# Designing a minibinder against a Methylomonas AIG2-like protein

The target is a gamma-glutamylcyclotransferase AIG2-like domain-containing protein from Methylomonas.

Target sequence: MPETNLPLFVYGSLRSDCGPAHQDFLSAATALGPASLTGALYDVGRYPAAVIGDAMYLIHGELYDLRGDTDLLACLDAYEECSAEFPEPREYRREIVEVTQNQRIRPAWAYLYNRPTQGLPRIESGDYRQYLTC

Starting binder: MRISERAYEELRRSIREALRLMFIYKQRPRDREVIREMADVLERLERLVEVLRKHKERRVRKAVYVAKFLIRKIKEALDEVRREEQ

Co-folded model of the target and the binder:
């Protein structure tokens, strides 16, 4: 399966109703509905950070079909500051993750946090949209 | 509205327009109207980046960076068009 055809899992500022970036980048993408990622969500100051590899919590998000638009995907990499021009180590990285949607596991792109989370507040609900309303 | 806020909002609209045009261009790479619109949006992006390049606000800096990426991609596409016309 071509990696450029994978859906994008969004859990933070790109998620619907979580800021203007959703409209800027995802208004033409096809919404595939809610989904979840096993991992922990942290508050890094005005935006969230997802980490995986410890199967303790759920992160709530949404899936989007990017319709094979490689320019959009590269533009999202630039927006998340993980394109090649940014110095390493980068704050976020884009990886293929396993998300759960409608009780099925499917691969998706996600932007994952690349820095230590010690001392950061954990978003206990795993739901950044809910967190913004609290 | 301040000049920088108006320019920022225009930059956001231009980013959306550039993404739309690039998607259409990939489907119809010989559509002269799309190519013309891409040249127009490229010029607008370049002007807006120049107006906003020294602003320190994070949202503006991110938008400027995204715009610089799109400027490069559109120039590559327009260069490809010129080569094919030769």

Every structure and binding outcome here is predicted from modeled complexes, not measured.

## 1. What happens when the binder takes Leu19 to Lys and Lys62 to Arg?

Predicted affinity decreases sharply, and the mutant cannot be placed reliably. In the starting binder, Leu19 (helix 1) rests against target Phe25, Leu72 and Cys75, while Lys62 (helix 3) hydrogen-bonds to the target's Tyr79 backbone. Pushing a charge into the nonpolar patch is the likelier problem.

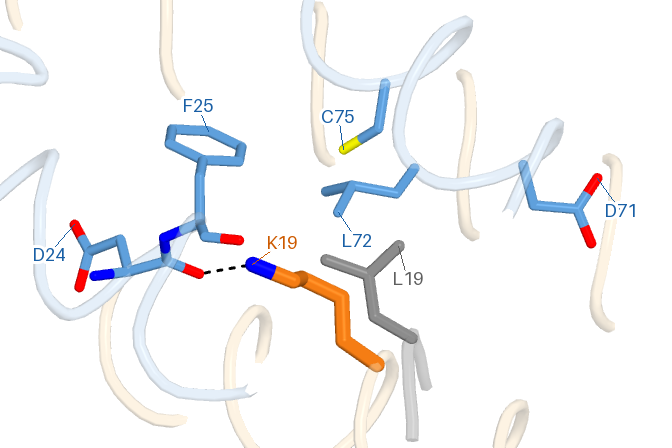
Leu19 to Lys, with the old side chain gray, the new one orange, and target residues including Phe25, Leu72 and Cys75 blue. These views use one predicted model apiece and draw its polar contacts as dashes; the description keeps to bonds found in a majority of the models.

## 2. How do Leu19 to Arg and Lys73 to Asn fare?

The mutant ranks far worse. Arg19 keeps target Phe25 and Cys75 and bonds to the Asp24 backbone, but loses Leu72. On helix 3, Asn73 gives up the salt bridge to target Asp71. Either substitution could be responsible.

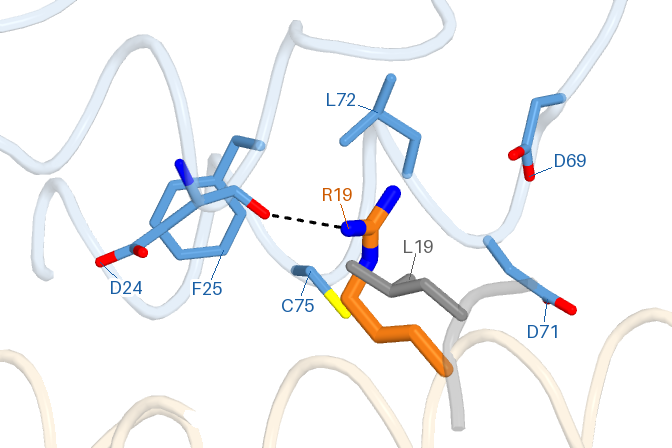
Leu19 to Arg, with target Asp24, Phe25, Leu72 and Cys75.

## 3. What about Arg12 to Gln with Val66 to Arg?

This is a much poorer predicted binder, with no dependable pose. Arg12 (helix 1) ordinarily pairs with target Asp24, and Val66 (helix 3) nestles among target Phe25, Cys75, Ala78 and Tyr79. That nonpolar site probably cannot house a long, charged side chain.

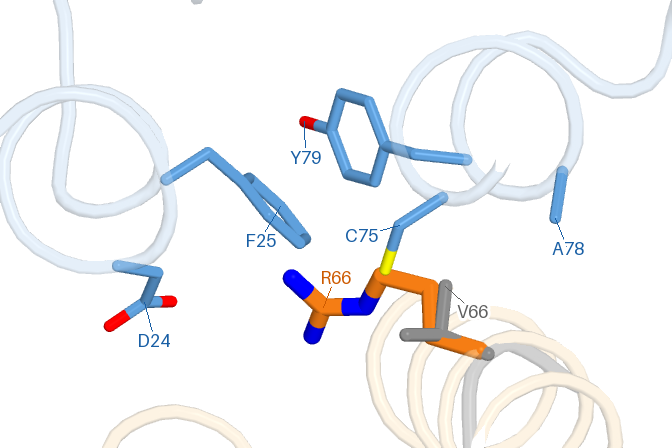
Val66 to Arg laid onto the earlier pose, with target Phe25, Cys75, Ala78 and Tyr79.

## 4. What follows from Arg12 to Met, Lys62 to Pro and Lys73 to Glu?

The set is computed to be highly unfavorable. The binder docks differently: Met12 moves from target Asp24 to Asp71 and Cys75, Pro62 leaves target Tyr79 for the patch around Phe25, and Glu73 has no lasting partner. Proline may distort helix 3, and glutamate may repel target Asp71.

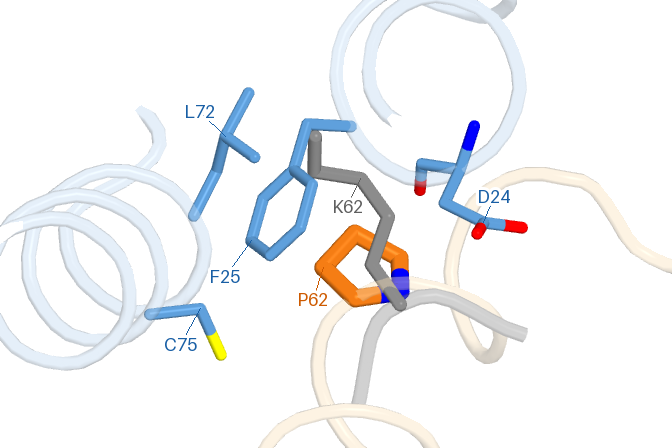
Lys62 to Pro, with the old binder laid onto the new pose near target Asp24, Phe25, Leu72 and Cys75.

## 5. What do Lys62 to Arg and Tyr65 to Asn do?

Predicted affinity increases, and this mutant becomes the running best. Arg62 keeps its hold on target Tyr79 and adds a salt bridge to Glu80. Nearby on helix 3, Asn65 still touches target Ala78 and Phe86 but hydrogen-bonds to Glu81 instead of Ser83 and Glu85. Binder Arg61 also gains a bridge to Glu81. Better pairing with these glutamates plausibly explains the joint gain.

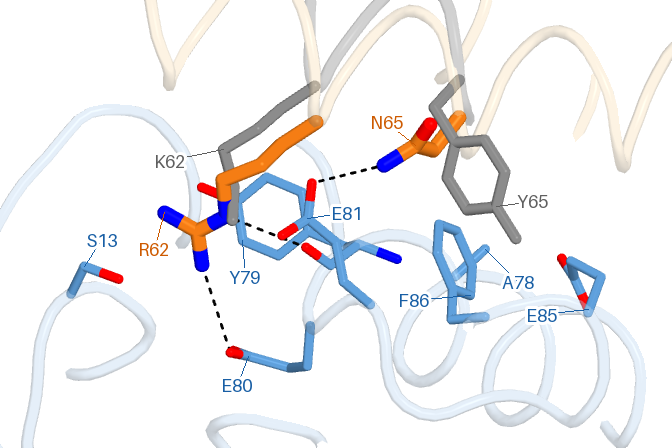
Tyr65 to Asn and Lys62 to Arg, with target Tyr79, Glu80, Glu81 and Phe86.

## 6. How does Arg12 to Gln fare with Val66 to Trp?

The pair is predicted to diminish binding greatly, and no trustworthy pose emerges. Tryptophan is nonpolar but probably too bulky for valine's place between target Phe25 and Tyr79. Both Val66 mutants also carry Gln12, so its share is unresolved.

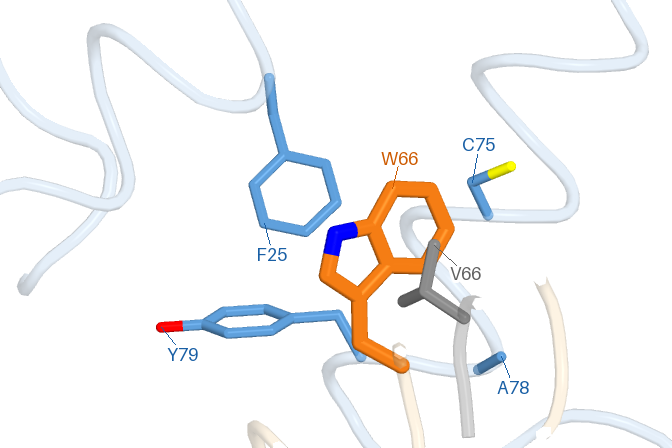
Val66 to Trp, with target Phe25, Cys75, Ala78 and Tyr79.

## 7. What comes of Arg16 to Gln and Phe23 to Trp?

Predicted affinity is about the same, and neither helix 1 substitution is kept. Gln16 replaces a salt bridge to target Asp24 with a hydrogen bond, while Trp23 retains target Asp69 but loses Arg67. The remaining contacts apparently suffice.

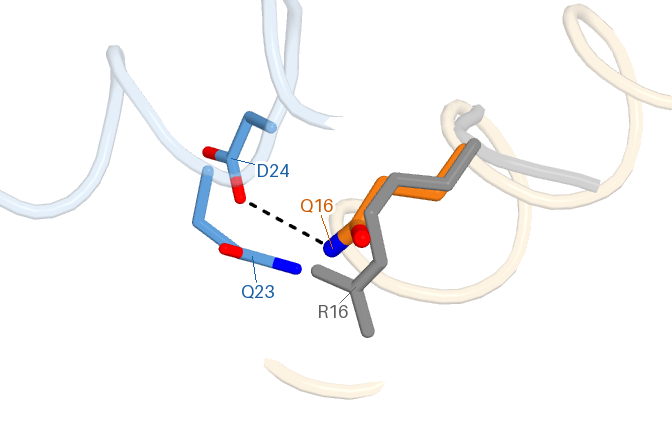
Arg16 to Gln, with target Gln23 and Asp24.

## 8. What is the effect of Arg12 to Asp and Phe69 to Lys?

The mutant ranks about level with the running best, which stays. Asp12 puts a like charge beside target Asp24. On helix 3, Lys69 leaves target Ala74 and Cys75 for Ala78 and a salt bridge to Glu85. Either the effects offset each other or Arg12's bridge matters little.

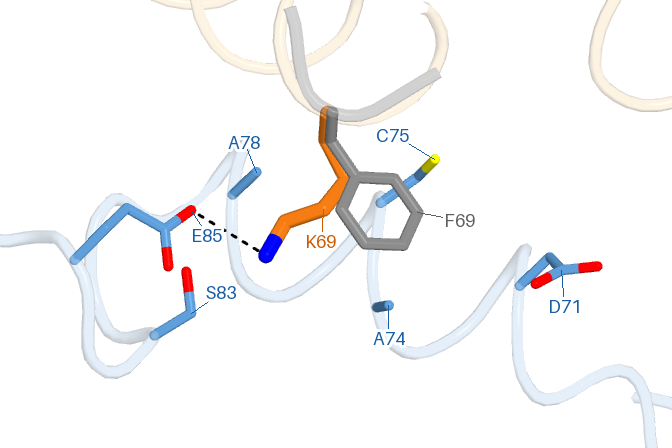
Phe69 to Lys, with target Ala74, Cys75, Ala78 and Glu85.

## 9. How do Arg12 to Lys, Arg58 to Ile and Lys73 to His compare?

They rank far worse. Lys12 still touches target Asp24 but loses the salt bridge and Pro20, while Ile58 (helix 3) keeps target Tyr47. His73 only grazes target Asp71. Since position 12 has tolerated aspartate, the lost bridge at 73 is the stronger suspect.

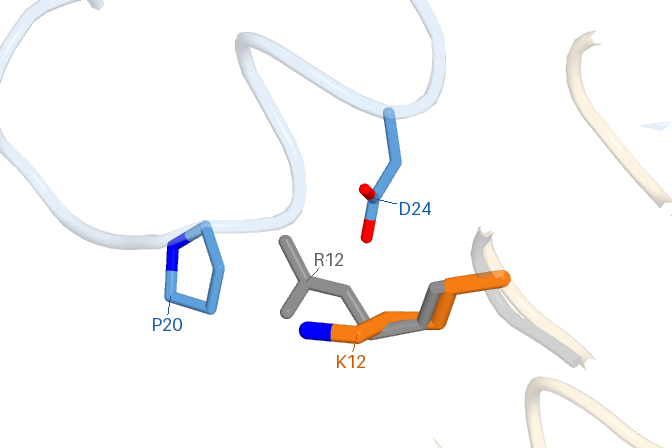
Arg12 to Lys, with target Pro20 and Asp24.

## 10. What about Arg59 to Glu, Phe69 to Tyr and Lys73 to Arg?

These helix 3 substitutions are predicted to boost binding, and all join the running best. Glu59 hydrogen-bonds to target Tyr79 from a previously unengaged position. Tyr69 keeps the ring against target Ala74 and Cys75 and adds a hydrogen bond to Asp71, while Arg73 both bridges to and lies against that aspartate. The gain seems to come from adding contacts while preserving old ones.

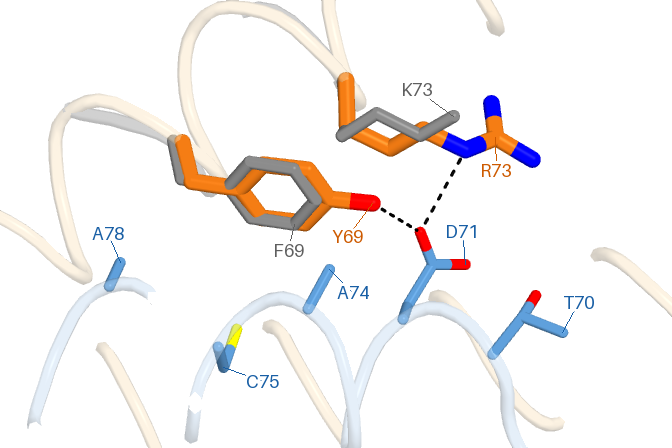
Phe69 to Tyr and Lys73 to Arg, with target Asp71, Ala74 and Cys75.

## 11. What happens with Arg16 to Gly, Arg61 to Trp and Arg62 to Leu?

Predicted affinity decreases steeply. The arginines' bridges to target Asp24, Glu81 and Glu80 vanish, as do the hydrogen bonds to Tyr79. Trp61 meets target Phe86 and Leu62 meets Glu81, but such packing seems a poor exchange on an acidic surface, even with new bridges elsewhere.

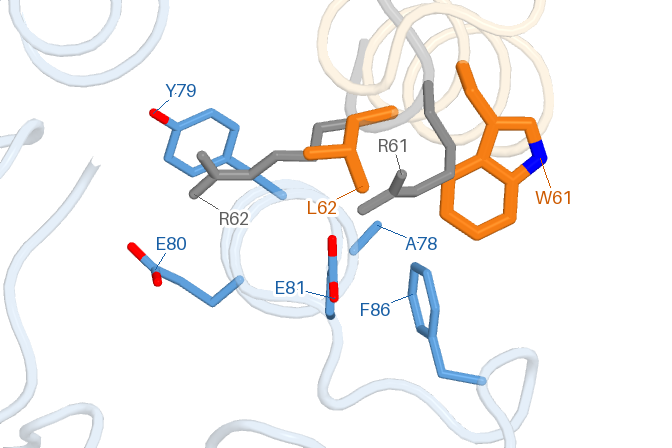
Arg62 to Leu and Arg61 to Trp, with target Tyr79, Glu80, Glu81 and Phe86.

## 12. Where do Leu19 to Asp, Arg58 to Leu and Glu59 to Trp lead?

They give a poorer predicted binder. Asp19 loses target Phe25 and Cys75 and sits near the like-charged Asp69, probably the main cost. Leu58 touches target Arg46 as well as Tyr47, and Trp59 leans on target Tyr79 without the former hydrogen bond.

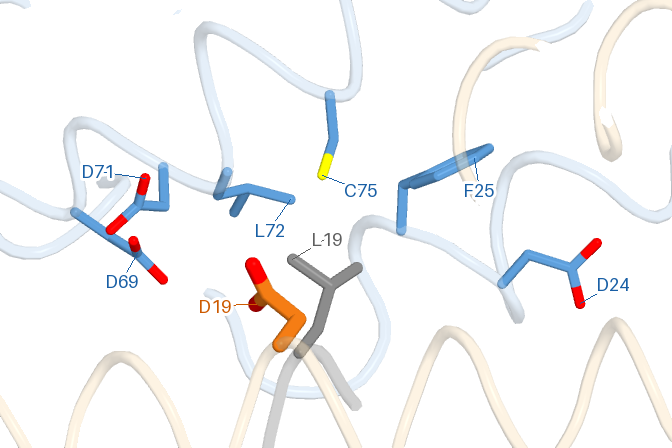
Leu19 to Asp, with target Phe25, Asp69, Leu72 and Cys75.

## 13. What do Arg16 to Ala and Lys26 to Ile do?

Predicted binding hardly changes, and the running best stands. Ala16 gives up a salt bridge to target Asp24, and Ile26, also on helix 1, gives up those to target Asp69 and Asp71. The contacts do not explain this tolerance.

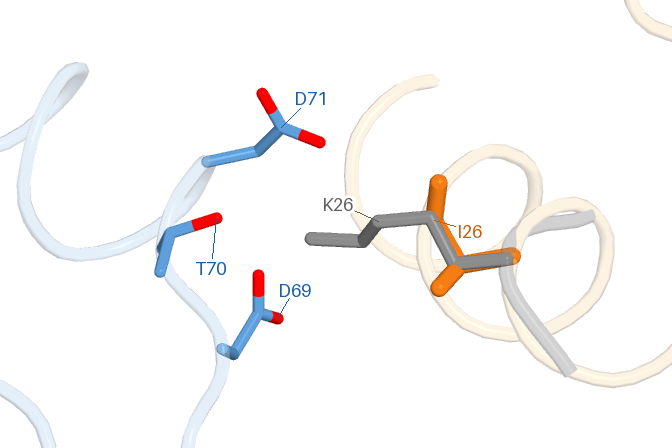
Lys26 to Ile, with target Asp69, Thr70 and Asp71.

## 14. How does the binder respond to Leu19 to Pro and Arg62 to Glu?

The pair is computed to be strongly unfavorable, leaving the pose uncertain. Proline may disrupt helix 1 at the nonpolar patch, and Glu62 would be expected to repel target Glu80, the arginine's partner.

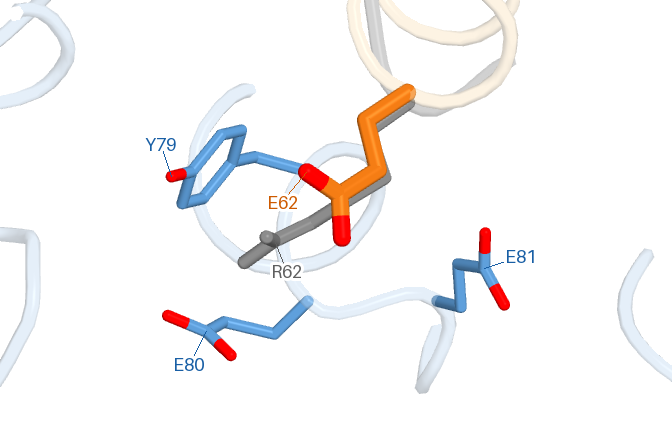
Arg62 to Glu, with target Tyr79, Glu80 and Glu81.

## 15. What follows from Asn65 to Tyr, Tyr69 to Phe and Arg73 to Lys?

Restoring these starting residues ranks far worse. Tyr65 bonds to target Ser83 and Glu85 rather than Glu81. Phe69 loses target Asp71, and Lys73 keeps only its salt bridge there. This supports the predicted value of Asn65, Tyr69 and Arg73 as a group.

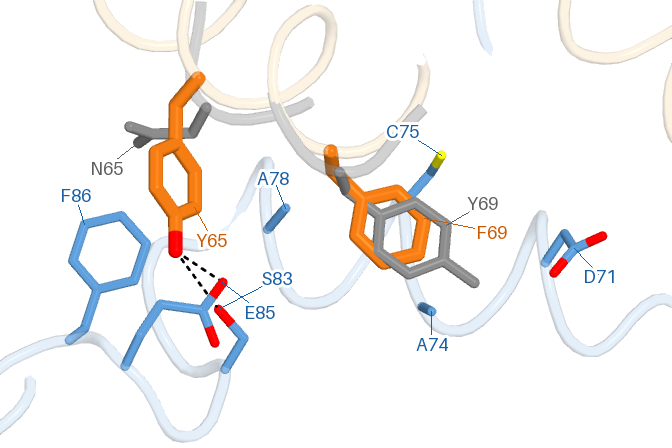
Asn65 to Tyr and Tyr69 to Phe, with target Asp71, Cys75, Ser83 and Glu85.

## 16. What about Arg12 to His, Leu19 to Trp and Arg73 to Lys?

The mutant is a much poorer predicted binder. His12 trades the salt bridge to target Asp24 for a hydrogen bond. Trp19 keeps leucine's partners and reaches target Asp71, which Lys73 now scarcely meets. Binder Phe23 loses its contacts, suggesting that the bulky ring displaces helix 1.

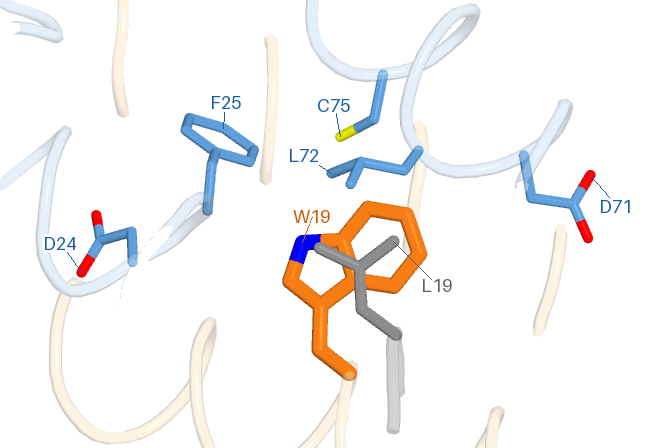
Leu19 to Trp, with target Phe25, Asp71, Leu72 and Cys75.

## 17. How do Arg58 to Met, Asn65 to Tyr and Arg73 to Asn fare?

They are predicted to diminish binding. Met58 touches target Arg46 alongside Tyr47, but Tyr65 loses target Ala78 and the hydrogen bond to Glu81. Asn73 offers target Asp71 a hydrogen bond in place of a salt bridge. Weaker pairing with these acids is a plausible cause.

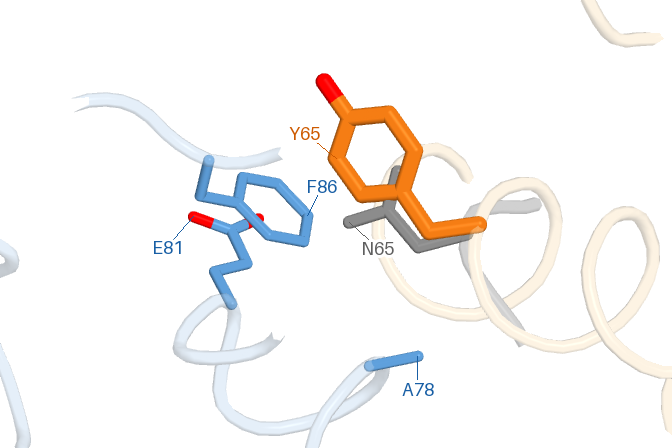
Asn65 to Tyr, with target Ala78, Glu81 and Phe86.

## Which design ranks best overall?

Mutant 10 does, and it is a far better predicted binder than the start. It carries Arg59 to Glu, Lys62 to Arg, Tyr65 to Asn, Phe69 to Tyr and Lys73 to Arg.

Final binder: MRISERAYEELRRSIREALRLMFIYKQRPRDREVIREMADVLERLERLVEVLRKHKEREVRRAVNVAKYLIRRIKEALDEVRREEQ

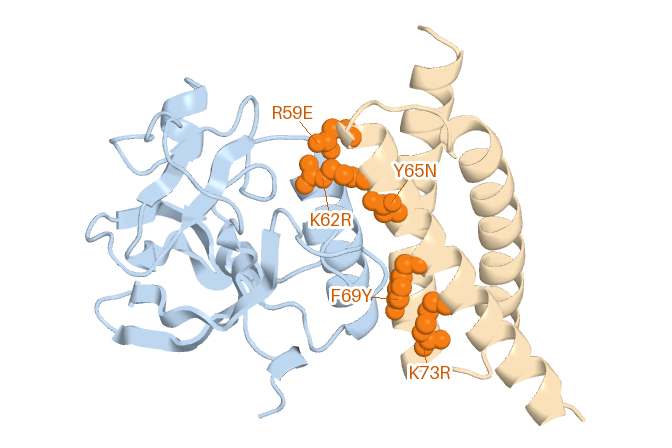
The final complex, with the target pale blue, the binder pale orange and the substituted side chains as orange spheres.

## What does this target want from a binder?

The predictions favor a snug nonpolar center ringed by partners for acidic residues, although no substitution is tested alone. Binder Leu19, Val66 and Leu70 cover the patch around target Phe25 and Cys75. Along helix 3, Arg61, Arg62 and the small, polar Asn65 engage target Glu80 and Glu81, while Glu59 bonds to target Tyr79. A hydrogen-bonding ring at 69 and arginine at 73 hold target Asp71. Binder positions 16, 23 and 26 appear more forgiving.

The predictions disfavor mutants with charge or extra bulk at binder positions 19 and 66, proline in the contacting helices, or no positive charge at 62 or 73.